Researcher: The target is the phage tail spike protein from Thermoactinomyces sp. DSM 45891, possibly just one domain of it.
Target sequence: KRKYVNVYRKRGQVTGKIFSYGRDLVEVKRTRDTKDLVTALIGIGKDEGDGSILTFQDYTPPDNFKYEKNEDWVGSIESLQRWRRNDKHIFGVYKDESATNPAELYQNTVKELDKRSRPKVTYQMSVLLLERLIGQQCRLGDEIIVKDHSFTPELAIRGRVTEKKSSKTSVDPQQNQVILGDV
Starting binder, a minibinder: QEEFKELFREMKRAFEKVKKDYDRKNRQDFVYAYIKFKRFFRKNGGNREFYVEYLRLLLAFAKLQ

Modeller: Every structure and every binding outcome discussed here comes from a structure prediction model, not from a measurement.

Researcher: The starting design is the first reference. The opening round pairs Y32F with Q65M. In the reference, the binder's Tyr32, on helix 2, packs on the target's Lys88 and Phe91 and hydrogen-bonds to the backbone of His89. Gln65, in the loop at the binder's end, hydrogen-bonds to the backbone of Val93. Could the pair cost the binder some of its grip on the target?

Modeller: Yes, the predicted grip loosens. Phe32 still packs on Lys88 and Phe91, and Met65 now packs on Val93, but both hydrogen bonds are gone. The likely reason is that neither new side chain can replace the lost polar contact. The reference stays.

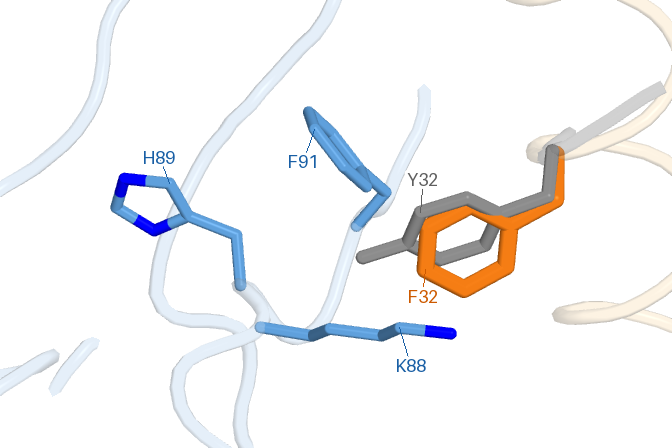
Close-up of Y32F, with the old side chain in gray, the new one in orange and the target's Lys88, His89 and Phe91 in blue. Dashes in these pictures mark polar contacts in a single prediction; a bond that most other predictions lack is treated as absent in the text.

Researcher: Next come R24Y and Y32T, both on helix 2. Arg24 hydrogen-bonds to the backbone of the target's Lys35, though it also sits near Arg85, a like charge. Tyr32 has the contacts just described. Classify the effect on binding to the target as increased, decreased or unchanged.

Modeller: Decreased, by prediction. Tyr24 packs on Arg85 and Ile90 instead, while Thr32 has no steady contact with the target. Elsewhere, Leu58 reaches Ile42, Ala62 reaches Val93 and Gln65 hydrogen-bonds to Arg116, but Leu59 leaves Ile53. Threonine is probably too small to do tyrosine's work, though the round can't separate the two edits. The reference is unchanged.

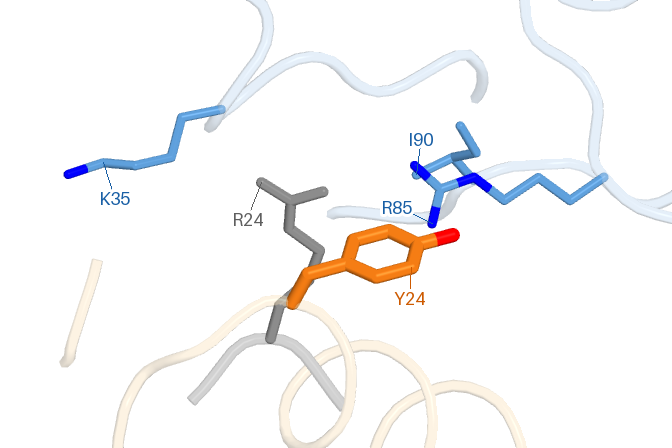
Close-up of R24Y, with the target's Lys35, Arg85 and Ile90.

Researcher: Now K38A with A62I. Lys38, on helix 2, forms salt bridges with the target's Glu71 and Asp72. Ala62, on helix 3, only grazes Val93 and Lys95. Is this variant a weaker or stronger partner for the target?

Modeller: Weaker, it appears from the model. Ala38 has little left but a faint touch on Glu71, while Ile62 does pack on Val93 and Lys95. Arg24 gains a hydrogen bond to the backbone of Leu37 and Ile35 gains packing on Ile42, but Tyr34 stops packing on Asp72 and Gln65 loses its hydrogen bond. Losing a positive charge opposite two acids is a plausible cause. This one isn't carried forward.

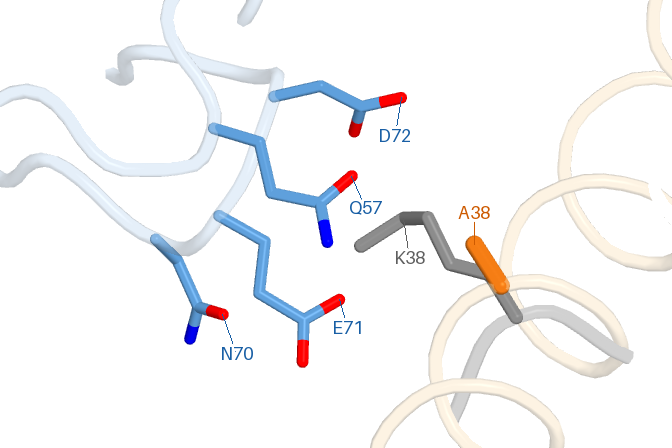
Close-up of K38A, with the target's Gln57, Asn70, Glu71 and Asp72.

Researcher: The next round makes R39A and R42K, again on helix 2. Arg39 has no steady contact with the target. Arg42 packs on Gln57 and Glu71 and forms salt bridges with Asp58 and Glu71. Does this variant bind the target less well than the reference?

Modeller: No, it is predicted to bind better. Lys42 keeps the packing and the salt bridge with Glu71 but gives up Gln57 and Asp58. Ala39 still touches nothing steadily, and Leu55 now packs on Ile44. These contacts don't really explain the gain, and the edits aren't tested apart. Both are carried forward, so this design is the new reference.

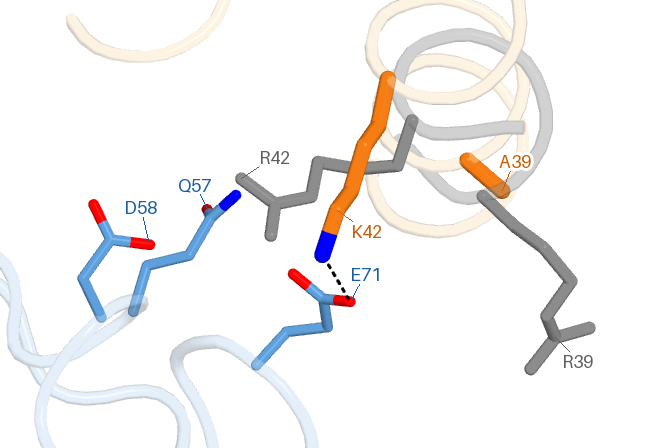
Close-up of R39A and R42K, with the target's Gln57, Asp58 and Glu71.

Researcher: On that reference, the edits are Y34F and Y51E. Tyr34, on helix 2, packs on the target's Ile42 and hydrogen-bonds to Asp72. Tyr51, on helix 3, packs on the target's Gly51. Is the result a stronger binder?

Modeller: No, it's a weaker binder in the model. Phe34 keeps Ile42 but not the hydrogen bond, and Glu51 has no steady contact. Arg24 picks up packing on Arg85 and Arg27 a salt bridge with Asp36, while Lys38 stops packing on Asp72 and Leu55 on Ile44. Phenylalanine lacks tyrosine's hydroxyl, so the lost bond to Asp72 may matter, but Y51E could share the blame. The reference stands.

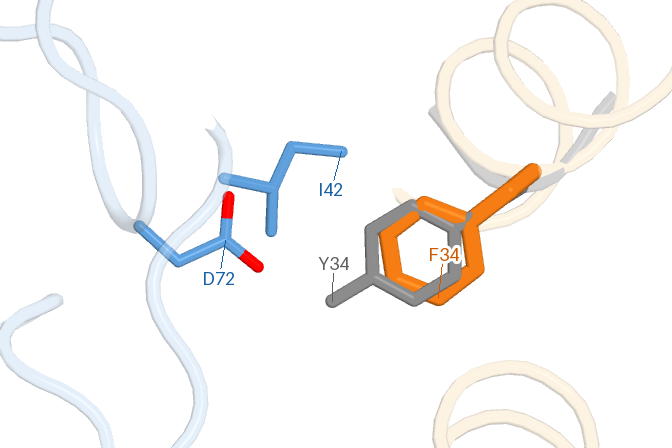
Close-up of Y34F, with the target's Ile42 and Asp72.

Researcher: Y32E and F61I come next. Tyr32 still packs on the target's Phe91 and hydrogen-bonds to the backbone of His89. Phe61, on helix 3, packs on Val93. In the computational model, do these edits tighten or loosen the complex with the target?

Modeller: They loosen it, by a large margin. The model doesn't settle on a reliable placement for this variant, so there are no new contacts to read for Glu32 or Ile61. One inference is that an acidic side chain is a poor substitute for an aromatic one against Phe91. The reference remains.

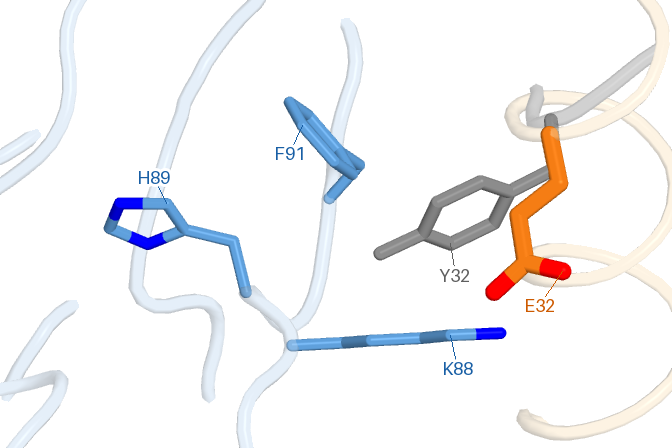
Close-up of Y32E, with the target's Lys88, His89 and Phe91.

Researcher: Now Y34V together with A62I. Tyr34 packs on Ile42 and hydrogen-bonds to Asp72, and Ala62 grazes Val93 and Lys95. Could this pair cost the binder some of its grip?

Modeller: Yes, the predicted grip loosens, and by a lot. Val34 has no steady contact with the target. Ile62 packs on Val93 and Lys95, and Ile35 gains Ile42, yet Gln28 stops packing on Phe91, Leu55 leaves Ile44, and Arg56 loses its salt bridge with Asp47. Valine is smaller than tyrosine and can't hydrogen-bond through its side chain, which probably hurts here. The reference is kept.

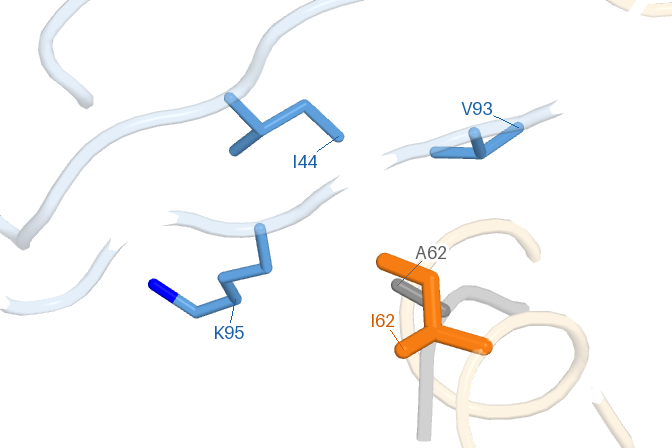
Close-up of A62I, with the target's Ile44, Val93 and Lys95.

Researcher: The next two edits are neighbours on helix 2: R27N and Q28V. Arg27 lightly touches the target's Lys35 and Asp36. Gln28 packs on Ile90 and Phe91 and hydrogen-bonds to the backbone of Phe91. Increased, decreased or unchanged binding?

Modeller: Decreased, and the predicted drop is large. Neither Asn27 nor Val28 holds a steady contact. Lys38 gains packing on Glu71, and Tyr51 packs on and hydrogen-bonds to Gln57, but Leu55 loses Ile44, Leu59 loses Ile53 and Gln65 loses its hydrogen bond to Val93. Valine's side chain can't replace glutamine's hydrogen bond, a likely part of the cost. The reference doesn't move.

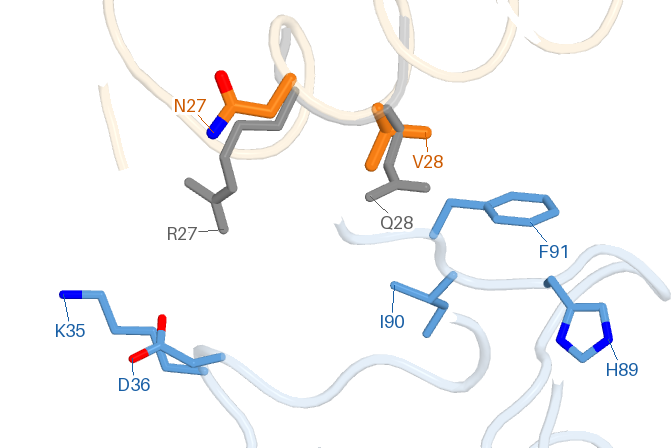
Close-up of R27N and Q28V, with the target's Lys35, Asp36, His89, Ile90 and Phe91.

Researcher: This round stays with greasy side chains: I35L on helix 2 and L58V on helix 3. Ile35 packs on the target's Phe91, and Leu58 on Ile44 and Val93. Is the variant a weaker or stronger partner?

Modeller: Weaker, it appears, and the modelled loss is large. Leu35 still packs on Phe91. Val58 keeps Val93 but loses Ile44, and Lys42 no longer packs on Glu71. Valine is smaller than leucine, so it may fill the space between binder and target less well. The earlier reference continues.

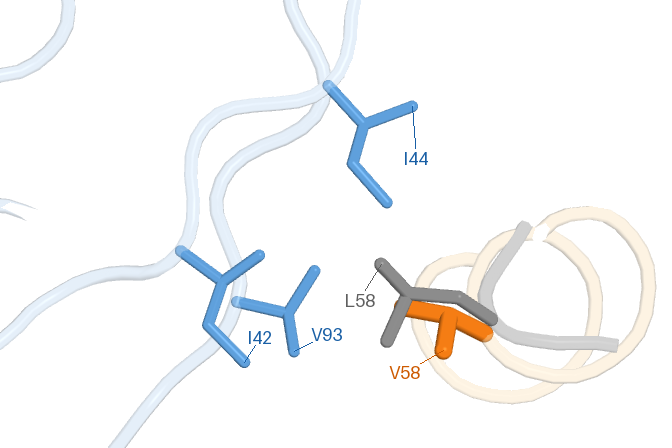
Close-up of L58V, with the target's Ile42, Ile44 and Val93.

Researcher: Y34F returns, this time with Y51V. Tyr34 has its packing on Ile42 and its hydrogen bond to Asp72, and Tyr51 packs on the target's Gly51. Does this variant bind the target less well than the reference?

Modeller: Yes, far less well by prediction. Phe34 again packs on Ile42 without the hydrogen bond, Val51 has no steady contact, and Leu55 drops Ile44. The missing hydroxyl at 34 is again a reasonable suspect, but tyrosine 51 is also lost in both rounds, so neither position is isolated. The reference stays put.

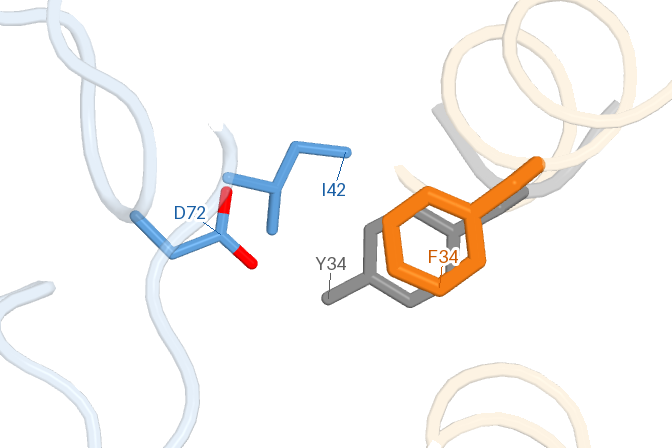
Close-up of Y34F, with the target's Ile42 and Asp72.

Researcher: Next, K38I and L55N. In this reference Lys38 hydrogen-bonds to Gln57 and both packs on and salt-bridges Asp72. Leu55, on helix 3, packs on the target's Ile44, Ile53 and Thr55. Is this a stronger binder?

Modeller: No, it's a much weaker binder in the model. Ile38 makes only slight contact with Gln57. Asn55 hydrogen-bonds to the backbone of the target's Gly51 and keeps Ile53. Tyr51 gains Ser52, but Arg56 loses its salt bridge with Asp47 and Leu59 loses Ile44. Perhaps losing the charge at 38 and the greasy packing at 55 together is too much, but the round can't divide the cost. The reference holds.

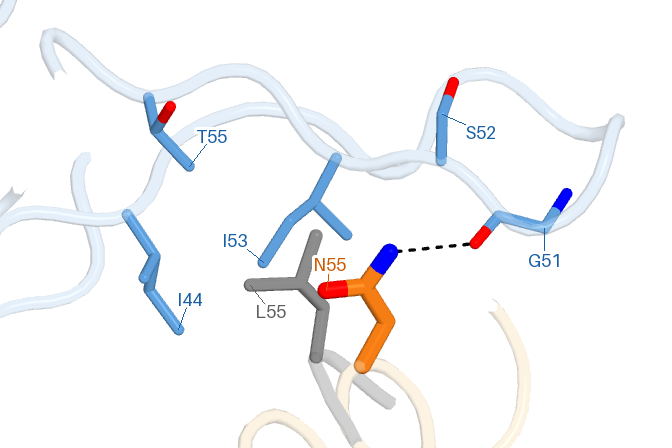
Close-up of L55N, with the target's Ile44, Gly51, Ser52, Ile53 and Thr55.

Researcher: Now V31L and Y54A. Val31, on helix 2, packs on the target's Phe91. Tyr54, on helix 3, has no steady target contact. In the computational model, do the edits tighten or loosen the complex?

Modeller: They tighten it. Leu31 packs on both Phe91 and Gly92, Ala54 remains without a steady contact, and Ile35 now packs on Ile42 as well. Leucine is larger than valine, so it may simply cover more of the greasy surface, though Y54A isn't tested separately. Both edits join R39A and R42K in the new reference.

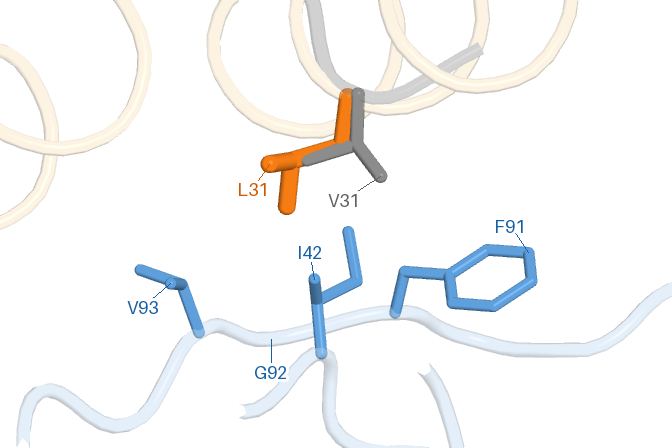
Close-up of V31L, with the target's Ile42, Phe91, Gly92 and Val93.

Researcher: Against that design, the edits are Y32R and L55N. Tyr32 packs on Lys88 and Phe91 and hydrogen-bonds to the backbone of His89. Leu55 packs on Ile44, Ile53 and Thr55. Could they cost the binder some of its grip?

Modeller: No, the predicted grip stays about as before. Arg32 keeps all of Tyr32's listed contacts, even beside the like-charged Lys88. Asn55 hydrogen-bonds to the backbone of Gly51 and packs on Ile53. Arg48 gains a salt bridge with Asp50 and a hydrogen bond to its backbone, while Lys38 loses Gln57, Arg56 its salt bridge with Asp47, and Leu59 its packing on Asp47. The gains may offset the losses. With no improvement, the reference is retained.

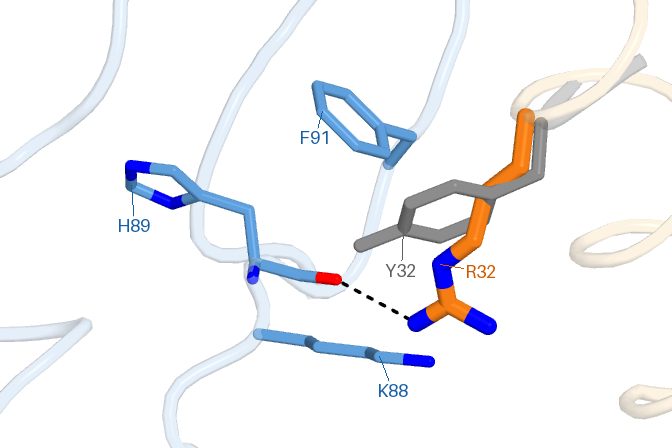
Close-up of Y32R, with the target's Lys88, His89 and Phe91.

Researcher: L58M and L59V are side by side on helix 3. Leu58 packs on Ile44 and Val93, and Leu59 on Ile44, Asp47, Ile53 and Lys95. How would you classify the effect on binding?

Modeller: Decreased, in the prediction. Met58 keeps both of its partners. Val59 keeps Ile53 and Lys95 but loses Ile44 and Asp47. Val52 also leaves Gly51, and Leu55 leaves Ile44. The smaller valine at 59 is the likelier weak point, though that is an inference from paired edits. The reference carries on.

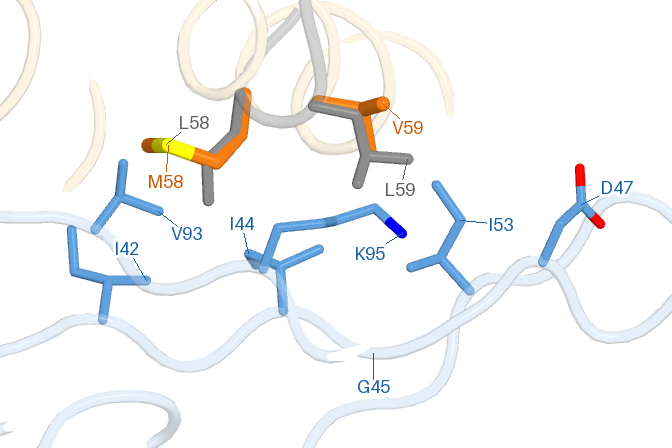
Close-up of L58M and L59V, with the target's Ile42, Ile44, Gly45, Asp47, Ile53, Val93 and Lys95.

Researcher: K38I comes back, now with V52K. Lys38 hydrogen-bonds to Gln57 and salt-bridges Asp72, and Val52, on helix 3, packs on the target's Gly51. Is this a weaker or stronger partner?

Modeller: Apparently neither; predicted binding is about the same. Ile38 packs on Glu71, and Lys52 has no steady contact. Tyr51 gains a hydrogen bond to Gln57, while Leu55 loses Ile44 and Leu59 loses Asp47. The contacts alone would suggest a loss, so they don't explain this result. The reference isn't replaced.

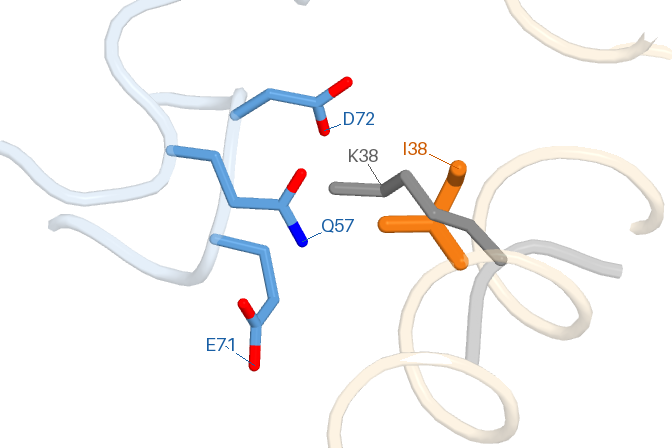
Close-up of K38I, with the target's Gln57, Glu71 and Asp72.

Researcher: And L58I with F61E, both on helix 3? Leu58 packs on Ile44 and Val93, and Phe61 packs on Val93. Does the variant bind less well than the reference?

Modeller: No, just about as well, according to the model. Ile58 packs on Ile42, Ile44 and Val93, while Glu61 has only a marginal contact with Val93 and Ile35 loses Ile42. Isoleucine is as greasy as leucine and similar in bulk, which may be why position 58 tolerates the swap. The reference is still the one to beat.

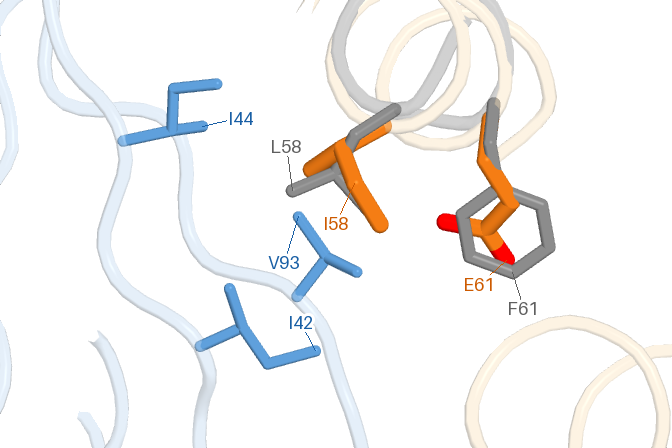
Close-up of L58I and F61E, with the target's Ile42, Ile44 and Val93.

Researcher: Which design ends up best overall?

Modeller: The one carrying R39A, R42K, V31L and Y54A, which is predicted to bind better than the starting design.
Final sequence: QEEFKELFREMKRAFEKVKKDYDRKNRQDFLYAYIKFKAFFKKNGGNREFYVEALRLLLAFAKLQ

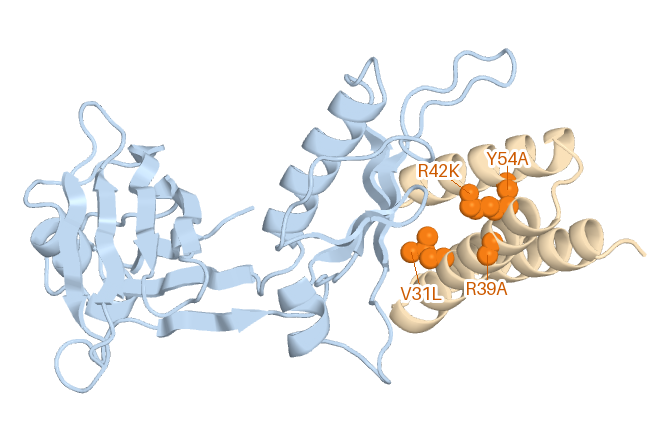
The whole final complex, with the target in pale blue, the binder in pale orange and the side chains that differ from the start as orange spheres.

Researcher: What, then, does this target want from a binder?

Modeller: The predictions favor a greasy core with polar contacts around it. On helix 2, positions 31 and 35 face the target's Phe91 and suit greasy side chains, with leucine at 31 part of a predicted gain. On helix 3, positions 58 and 59 cover Ile44, with Val93 beside 58 and Ile53 beside 59. They favor full-sized greasy residues: both rounds that put valine at either position do worse, though always with a second edit.

Around that core, Gln28 and Tyr34 look worth keeping for their hydrogen bonds to the backbone of Phe91 and to Asp72. Every replacement tried there comes out worse, again in pairs. Position 32 needs a side chain that can both pack on Phe91 and hydrogen-bond to the backbone of His89. Tyrosine does this and arginine seems to as well, whereas phenylalanine, threonine and glutamate all appear in weaker variants.

Near the acidic Glu71 and Asp72, a lysine at 42 is part of a predicted gain. Lysine at 38 makes sense on charge, but it isn't strictly required, since isoleucine there does badly in one pairing and holds level in another. Position 55 is similar: asparagine fails beside K38I but is tolerated beside Y32R.

What to avoid, then, is shrinking the greasy contacts at 58 and 59, or giving up the hydrogen bonds at 28, 32 and 34 without a replacement. Adding grease at the edge is no sure remedy either: A62I gains contacts in both its rounds, yet both variants are predicted to be weaker.